The target is a cadherin-like domain-containing protein from Flavobacteriaceae.

Target sequence: MTVTPVTDDLEDLDENLTTSEDVTLTGDLFDNLTDADSSSHTLTGATVDANGDGTATVLPLGVATALTDAAGNPIGDITVNADGSFEFDPAPNYNGPVPTVGYDIVDNNDPTDVDSSMLDITVTPVTDDLEDFR

Starting nanobody, numbered sequentially along the chain: QVQLQESGGGLVQPGGSLRLSCAASGRTEGIFLMSWFRQAPGKEREFVATADWDGKITFYADSVQGRFTVSRDNAKNTVYLQMNSLKPEDTAVYYCAIRKPFSERGEYDYWGQGTQVTVSS

Co-folded model of the target and the binder:
């Protein structure tokens, strides 16, 4: 039996991650790696359009980076780490899409086995009573 | 469009050291894995070392671990390979390569023309 890797990671919105207005989102970008990559991994680089100008630039790993739209309105702060963890803190009252984070992952046991993926986040408005949020 | 220019190769005796450089020009912003590969005559090209954009994350082939060090000088858009304790089996043409985000799995987008390293007694 041959196990065929599925490289359709987070970049295809299989986790089209969503958070509520004013709620920090955390996660692990390695959760949906293919089973063919049962080795450990390192996230080696990331990019994001941090200012809404249509150009993705380096996202420093391990550092909270402020994101804005083209008009300079705050979207939130994104932190992406080499261990695959990430955190997104929405700006106060922001809802809507977050700029796509592109990133590279390397297999620690085979450094030529490197692939790219995407993280897409949407911030939805929160109902005032929050009782449906369980 | 990225162009890569390797330099620093040469002839050295076993146990000696060399420092290779790979200068990148053109559109050099963004996240790039900058890697070194080598190819000896009659052999397949093989991985040597890699560094991420800021040089904090590095990987090495087992055959060079502990002897080679990859580093970067972002002010010069240059990656280096410090090769110590050189052995005859390190003789090869050394290539610099860059992977950009969103490349296909395992693919490197840009390659230099190579620099020859010869280790002989």
């Amino acid at each position: 039996m041959t196990v065929t890797p599925v490289t359709d990671d987070l970049e295809d919105l299989d986790e089209n991650l969503t958070t509520s207005e004013d709620v920090t989102l955390t996660g692990d970008l390695f959760d949906n790696l293919t089973d063919a990559d049962s080795s450990s991994h390192t996230l080696t680089g990331a990019t994001v359009d941090a200012n809404g100008d249509g150009t993705a630039t380096v996202l420093p790993l391990g550092v909270a980076t402020a994101l804005t739209d083209a008009a300079g309105n705050p979207i939130g702060d994104i932190t992406v780490n080499a261990d695959g963890s990430f955190e997104f803190d929405p700006a106060p009252n922001y809802n809507g899409p977050v700029p796509t984070v592109g990133y590279d992952i390397v297999d620690n046991n085979d450094p030529t086995d490197v692939d790219s993926s995407m993280l897409d986040i949407t911030v939805t408005p929160v109902t005032d009573d929050l009782e449906d949020f369980r | 469009q990225v162009q890569l220019q390797e330099s620093g190769g040469g002839l050295v005796q076993p146990g000696g050291s060399l420092r290779l450089s790979c200068a990148a020009s053109g559109r050099t912003e963004g996240i790039f894995l900058m890697s070194w590969f080598r190819q000896a005559p009659g052999k397949e090209r093989e991985f040597v070392a890699t560094a991420d954009w800021d040089g904090k994350i590095t990987f090495y082939a087992d055959s060079v671990q502990g002897r080679f060090t990859v580093s970067r000088d972002n002010a010069k858009n240059t990656v280096y390979l410090q090769m110590n304790s050189l052995k005859p089996e390190d003789t090869a043409v050394y290539y610099c390569a860059i992977r950009k985000p969103f490349s296909e799995r395992g693919e490197y987008d840009y390659w230099g023309q190579g620099t020859q390293v010869t280790v002989s007694s």

All structures and binding effects here are model predictions, and experiments might show something different.

The starting nanobody is our first template. Its Ile31, in CDR1, has no steady contact with the target. Should we expect swapping Ile31 to Leu to leave binding intact, or change it?

Result: Change it, for the worse, according to the prediction. Leu31 rests against the target's Gly45 and Ala46, so the mutant gains contact yet fares worse. The contacts do not explain why, and we keep Ile31.

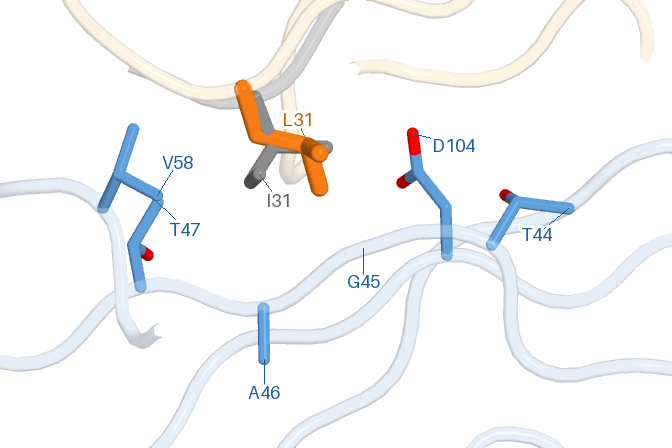
Ile31 to Leu near the target's Gly45 and Ala46, with the old side chain gray, the new one orange and target residues blue. Throughout, dashed lines are the polar contacts of just the one model drawn; the discussion ignores those that don't recur across predictions.

In CDR3, Arg105 forms a salt bridge with the target's Asp113 and lies against Asp115. Is the interaction likely to be reinforced by swapping Arg105 to Val?

Result: No, likely undermined, and severely. The mutant cannot be placed on the target with confidence. Valine is short and uncharged, so the probable cause is losing a positive charge that reaches this acidic patch.

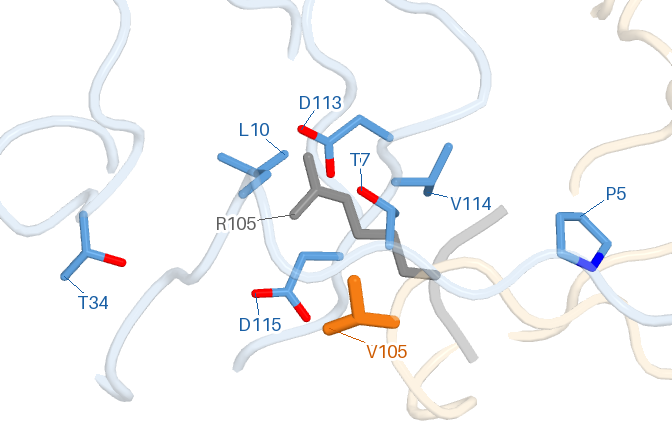
Arg105 to Val, with the target's Asp113, Val114 and Asp115.

Return to the nanobody's Ile31, which has no lasting grip on the target. Does the Ile31 to Ala mutant bind more tightly than the template?

Result: No, about as tightly, by prediction. Ala31 touches the target's Gly45. Isoleucine's bulk seems dispensable, and neither replacement turns its new contact into a gain. The template stands.

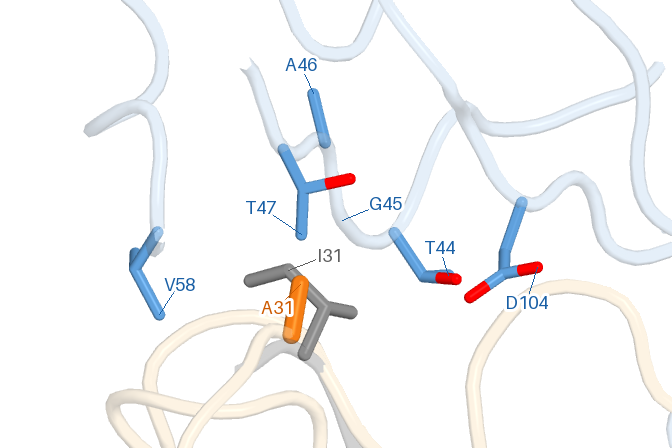
Ile31 to Ala, with the target's Gly45 and Ala46.

Phe59, in CDR2, spreads its ring across the target's Thr42, Val106, Asn108 and Pro111. What is swapping Phe59 to Asn likely to do to binding?

Result: Likely diminish it. No reliable bound arrangement emerges. A small polar amide probably cannot replace the broad nonpolar face that covers this patch.

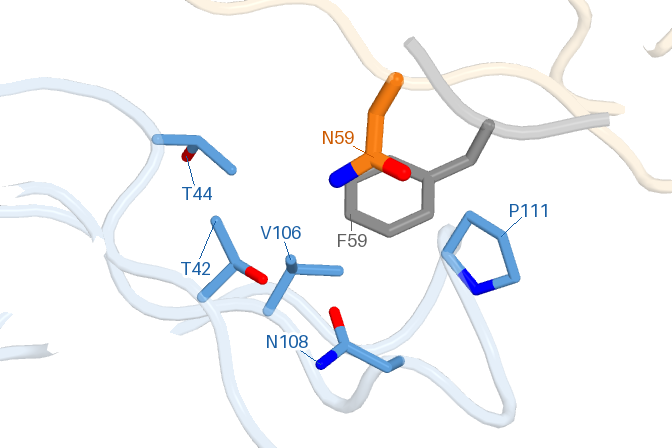
Phe59 to Asn, with the target's Thr42, Val106, Asn108 and Pro111.

Glu104 of CDR3 only grazes the target's Val114 and Asp115. Should we expect Glu104 to Pro to preserve binding, or alter it?

Result: Preserve it, the prediction says. Pro104 makes no steady target contact. The position appears peripheral, tolerating both the loss of charge and a stiffer backbone. We retain Glu104.

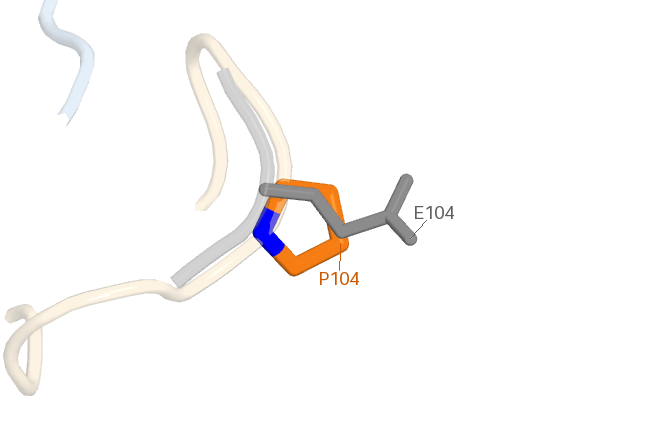
Glu104 to Pro, with no target residue close enough to be drawn.

Gly30, in CDR1, just brushes the target's Val58. Is the interaction likely to be strengthened by swapping Gly30 to His?

Result: No, likely left much as it is. His30 hydrogen-bonds to the backbone of the target's Ala56 and leans on Thr57. An exposed hydrogen bond may gain little because it replaces bonds to water. The swap is not kept.

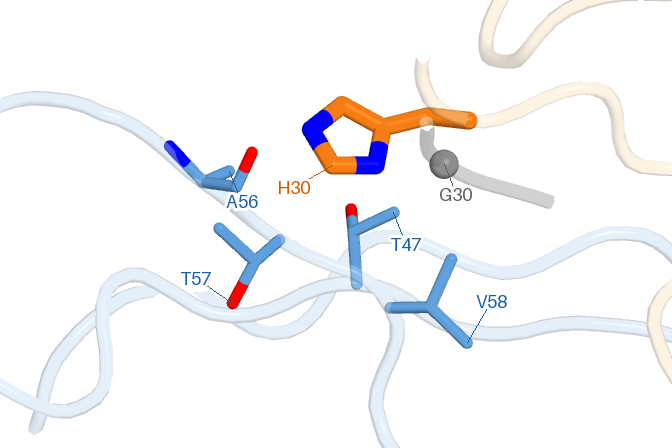
Gly30 to His, with the target's Ala56, Thr57 and Val58.

Arg99 of CDR3 makes a salt bridge with the target's Asp104, hydrogen-bonds to Ser116 and presses on Val114 and Asp115. Does the Arg99 to Lys mutant bind more tightly than the template?

Result: No, it is predicted to bind far less tightly, and its position on the target becomes uncertain. Lysine keeps the charge, so charge alone seems insufficient. Arginine's longer reach and flat guanidinium group probably let it engage Asp104 and Ser116 together.

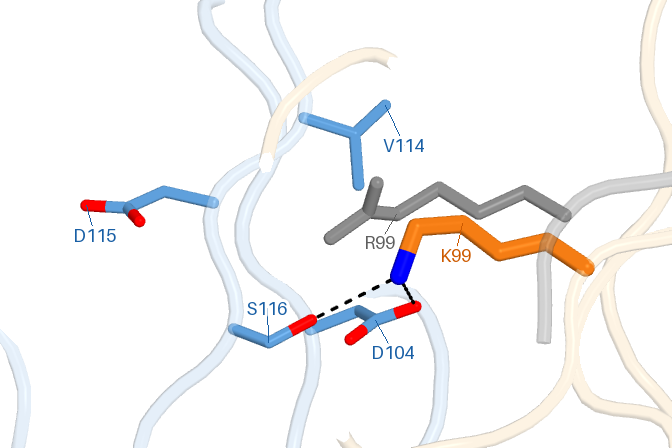
Arg99 to Lys, with the target's Asp104, Val114, Asp115 and Ser116.

Further along CDR3, Ser103 makes only glancing contact with the target's Asp115 and Ser116. What is Ser103 to His likely to do to binding?

Result: Likely diminish it greatly. The mutant has no dependable docked structure. Serine's faint contacts do not account for such a loss, though a bulky ring might disturb the loop that presents the nanobody's Phe102 and Arg105.

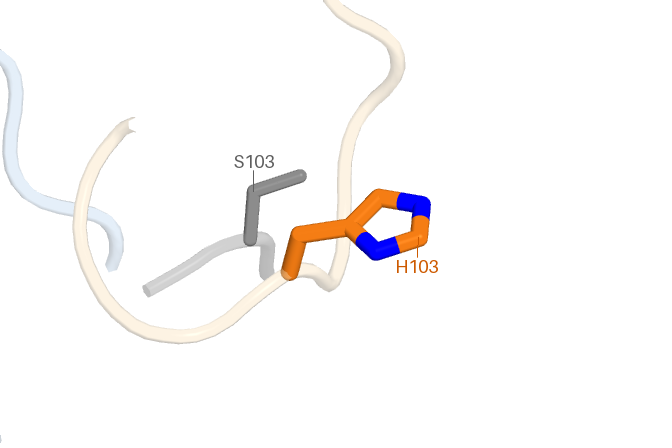
Ser103 to His, with no target residue near enough to be shown.

Trp53, in CDR2, rests on the target's Val58. Should we expect Trp53 to Leu to leave binding intact, or change it?

Result: Leave it essentially intact, as modelled. Leu53 hardly reaches Val58, and the nanobody's Leu33 loses its contact with the target's Val114. The large ring apparently contributes little here, but with nothing gained, Trp53 stays.

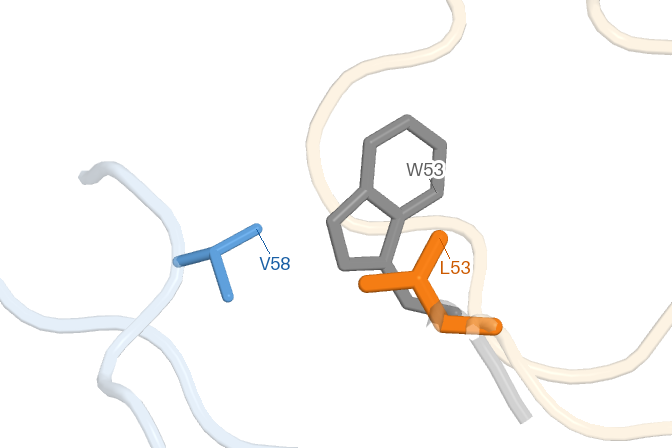
Trp53 to Leu, with the target's Val58.

Phe32, in CDR1, has no consistent contact with the target. Is the interaction likely to be reinforced by swapping Phe32 to Leu?

Result: Yes, likely reinforced. Leu32 settles against the target's Gly45, Ala46, Thr47, Val58 and Asp104, although the nanobody's Leu33 lets go of Thr44. A smaller, flexible nonpolar side chain may fit this surface where a rigid ring does not. This mutant becomes the template.

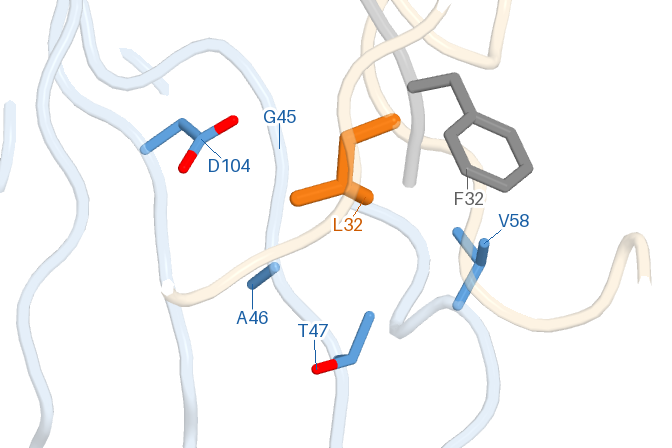
Phe32 to Leu, with the target's Gly45, Ala46, Thr47, Val58 and Asp104.

In the new template, the nanobody's Phe59 covers the target's Val106, Asn108 and Pro111. Does the Phe59 to Gly mutant bind more tightly?

Result: No, far less tightly in the prediction, with no trustworthy placement on the target. Glycine removes the side chain altogether, presumably leaving the patch bare and perhaps loosening the nanobody's backbone.

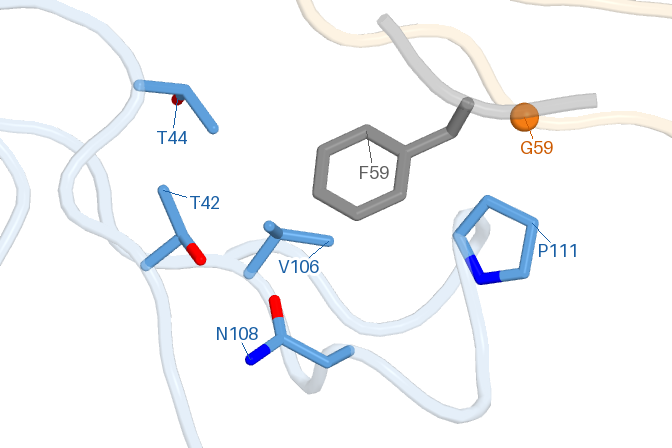
Phe59 to Gly, with the target's Val106, Asn108 and Pro111.

Pro101 of CDR3 sits against the target's Thr47. What is swapping Pro101 to Glu likely to do to binding?

Result: Likely diminish it sharply. The complex can no longer be modelled with confidence. Proline may hold CDR3 in shape, and glutamate would also bring negative charge near the target's Asp104. This mutant cannot separate those explanations.

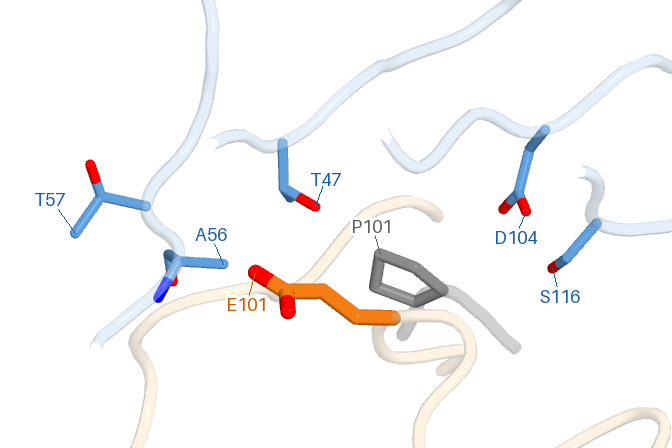
Pro101 to Glu, laid onto the template's pose, with the target's Thr47, Asp104 and Ser116.

The nanobody's Gly30 now skims the target's Thr47, Ala56 and Val58. Should we expect Gly30 to Leu to leave binding as it is, or change it?

Result: Change it, for the better, by prediction. Leu30 lies against the target's Thr57, while the nanobody's Leu32 loses contact with Asp104 and its Pro101 with Thr47. Burying a nonpolar side chain on this target loop may pay better than histidine's polar contact, though histidine was tried on an earlier template. Leu30 joins Leu32 in the template.

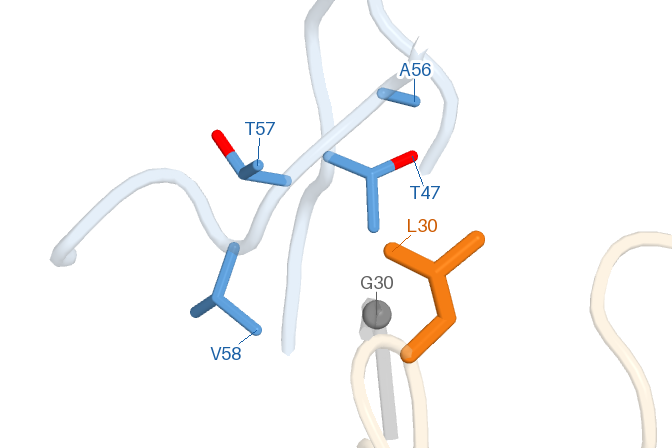
Gly30 to Leu, with the target's Thr47, Ala56, Thr57 and Val58.

Asp52, in CDR2, is in contact with the target's Thr44. Is the interaction likely to be reinforced by swapping Asp52 to Asn?

Result: Yes, likely reinforced. Asn52 keeps that contact and adds a hydrogen bond to Thr44's backbone. Nearby, the nanobody's Leu30 takes over from Leu32 on the target's Val58, Leu33 picks up Val114, and Pro101 regains Thr47. An amide can donate a hydrogen bond where a carboxylate cannot, and shedding a negative charge probably suits this acidic target. We carry Asn52 forward.

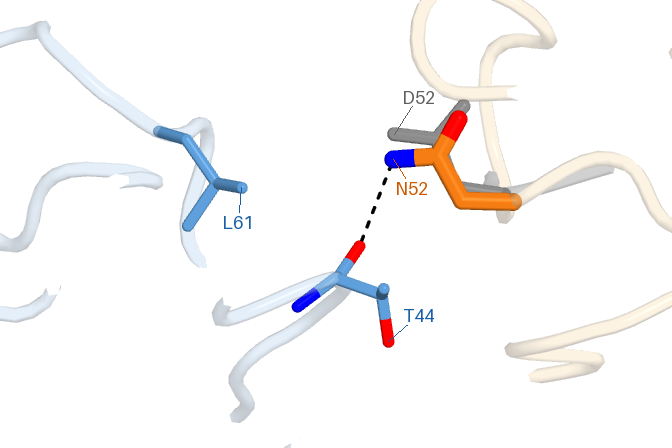
Asp52 to Asn, with the target's Thr44 and Leu61.

The template's Phe59 now spans the target's Thr42, Thr44, Val106, Asn108 and Pro111. Does the Phe59 to Val mutant bind more tightly?

Result: No, it is expected to bind less tightly. Val59 reaches only Pro111, and the nanobody's Leu33 slips off the target's Val114. Taken with asparagine and glycine, this suggests that the site needs a broad side chain, and that nonpolar character alone is not enough.

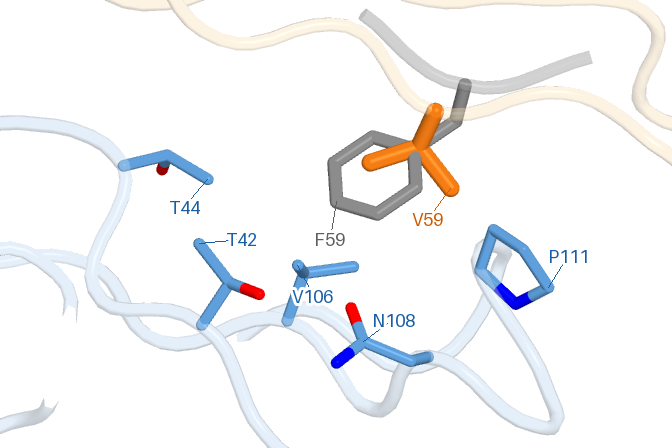
Phe59 to Val, with the target's Thr42, Thr44, Val106, Asn108 and Pro111.

Leu33, in CDR1, nestles against the target's Val114. What is swapping Leu33 to Phe likely to do to binding?

Result: Likely diminish it, by a wide margin. Phe33 touches both Thr44 and Val114, but three neighbours in the nanobody give up target contacts: Leu30 with Val58, Trp53 with Pro60, and Phe59 with Thr44. The ring may act as a wedge, holding the surrounding surfaces apart. Leu33 stays.

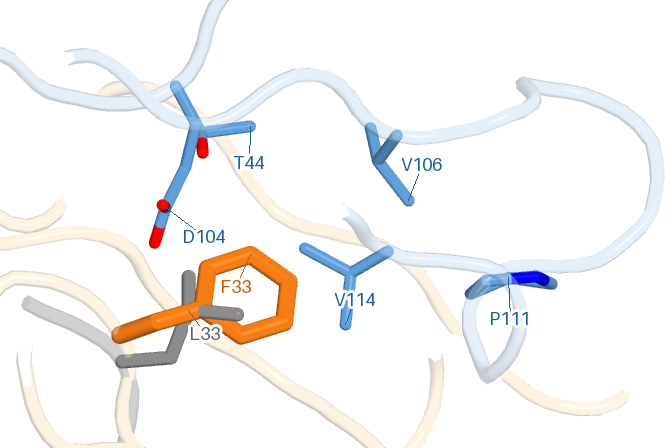
Leu33 to Phe, with the target's Thr44, Val106 and Val114.

The best design overall combines Phe32 to Leu, Gly30 to Leu and Asp52 to Asn. It is predicted to bind far better than the starting nanobody, and its interface is modelled with confidence.

Final sequence: QVQLQESGGGLVQPGGSLRLSCAASGRTELILLMSWFRQAPGKEREFVATANWDGKITFYADSVQGRFTVSRDNAKNTVYLQMNSLKPEDTAVYYCAIRKPFSERGEYDYWGQGTQVTVSS

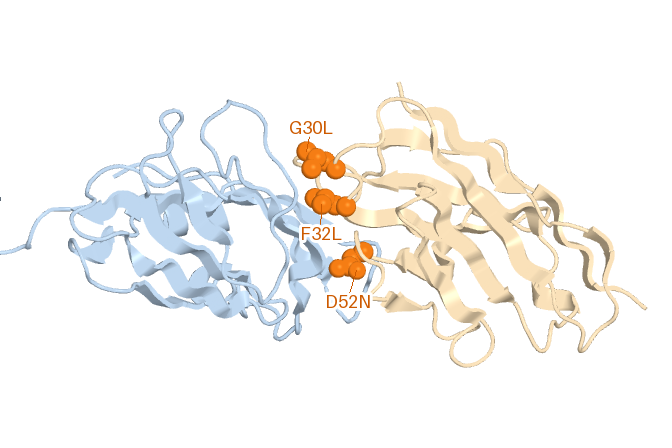
The final complex, with the target pale blue, the nanobody pale orange and the side chains that differ from the start as orange spheres.

So what does this target want from a binder? The predictions favor arginines at nanobody positions 99 and 105, paired with the target's Asp104 and Asp113, and a broad aromatic ring at 59 over Val106, Asn108 and Pro111. They favor leucine at 30 against the Ala56 to Val58 loop, at 32 against Thr47 and at 33 against Val114, along with a neutral amide at 52 bonding to Thr44's backbone.

The modelled interface also includes backbone hydrogen bonds from the nanobody's Phe102 and Gly106 to the target's Ser116 and Val114, and framework residues Phe37 and Phe47 resting on Thr112, though no swap tests these.

The predictions argue against lysine at 99, losing the charge at 105, shrinking 59, enlarging 33, leucine at 31, and disturbing CDR3 with glutamate at 101 or histidine at 103. Positions 53 and 104 look more forgiving. Throughout, they favor side chains that fit alongside their neighbours, since an added contact alone does not guarantee a gain.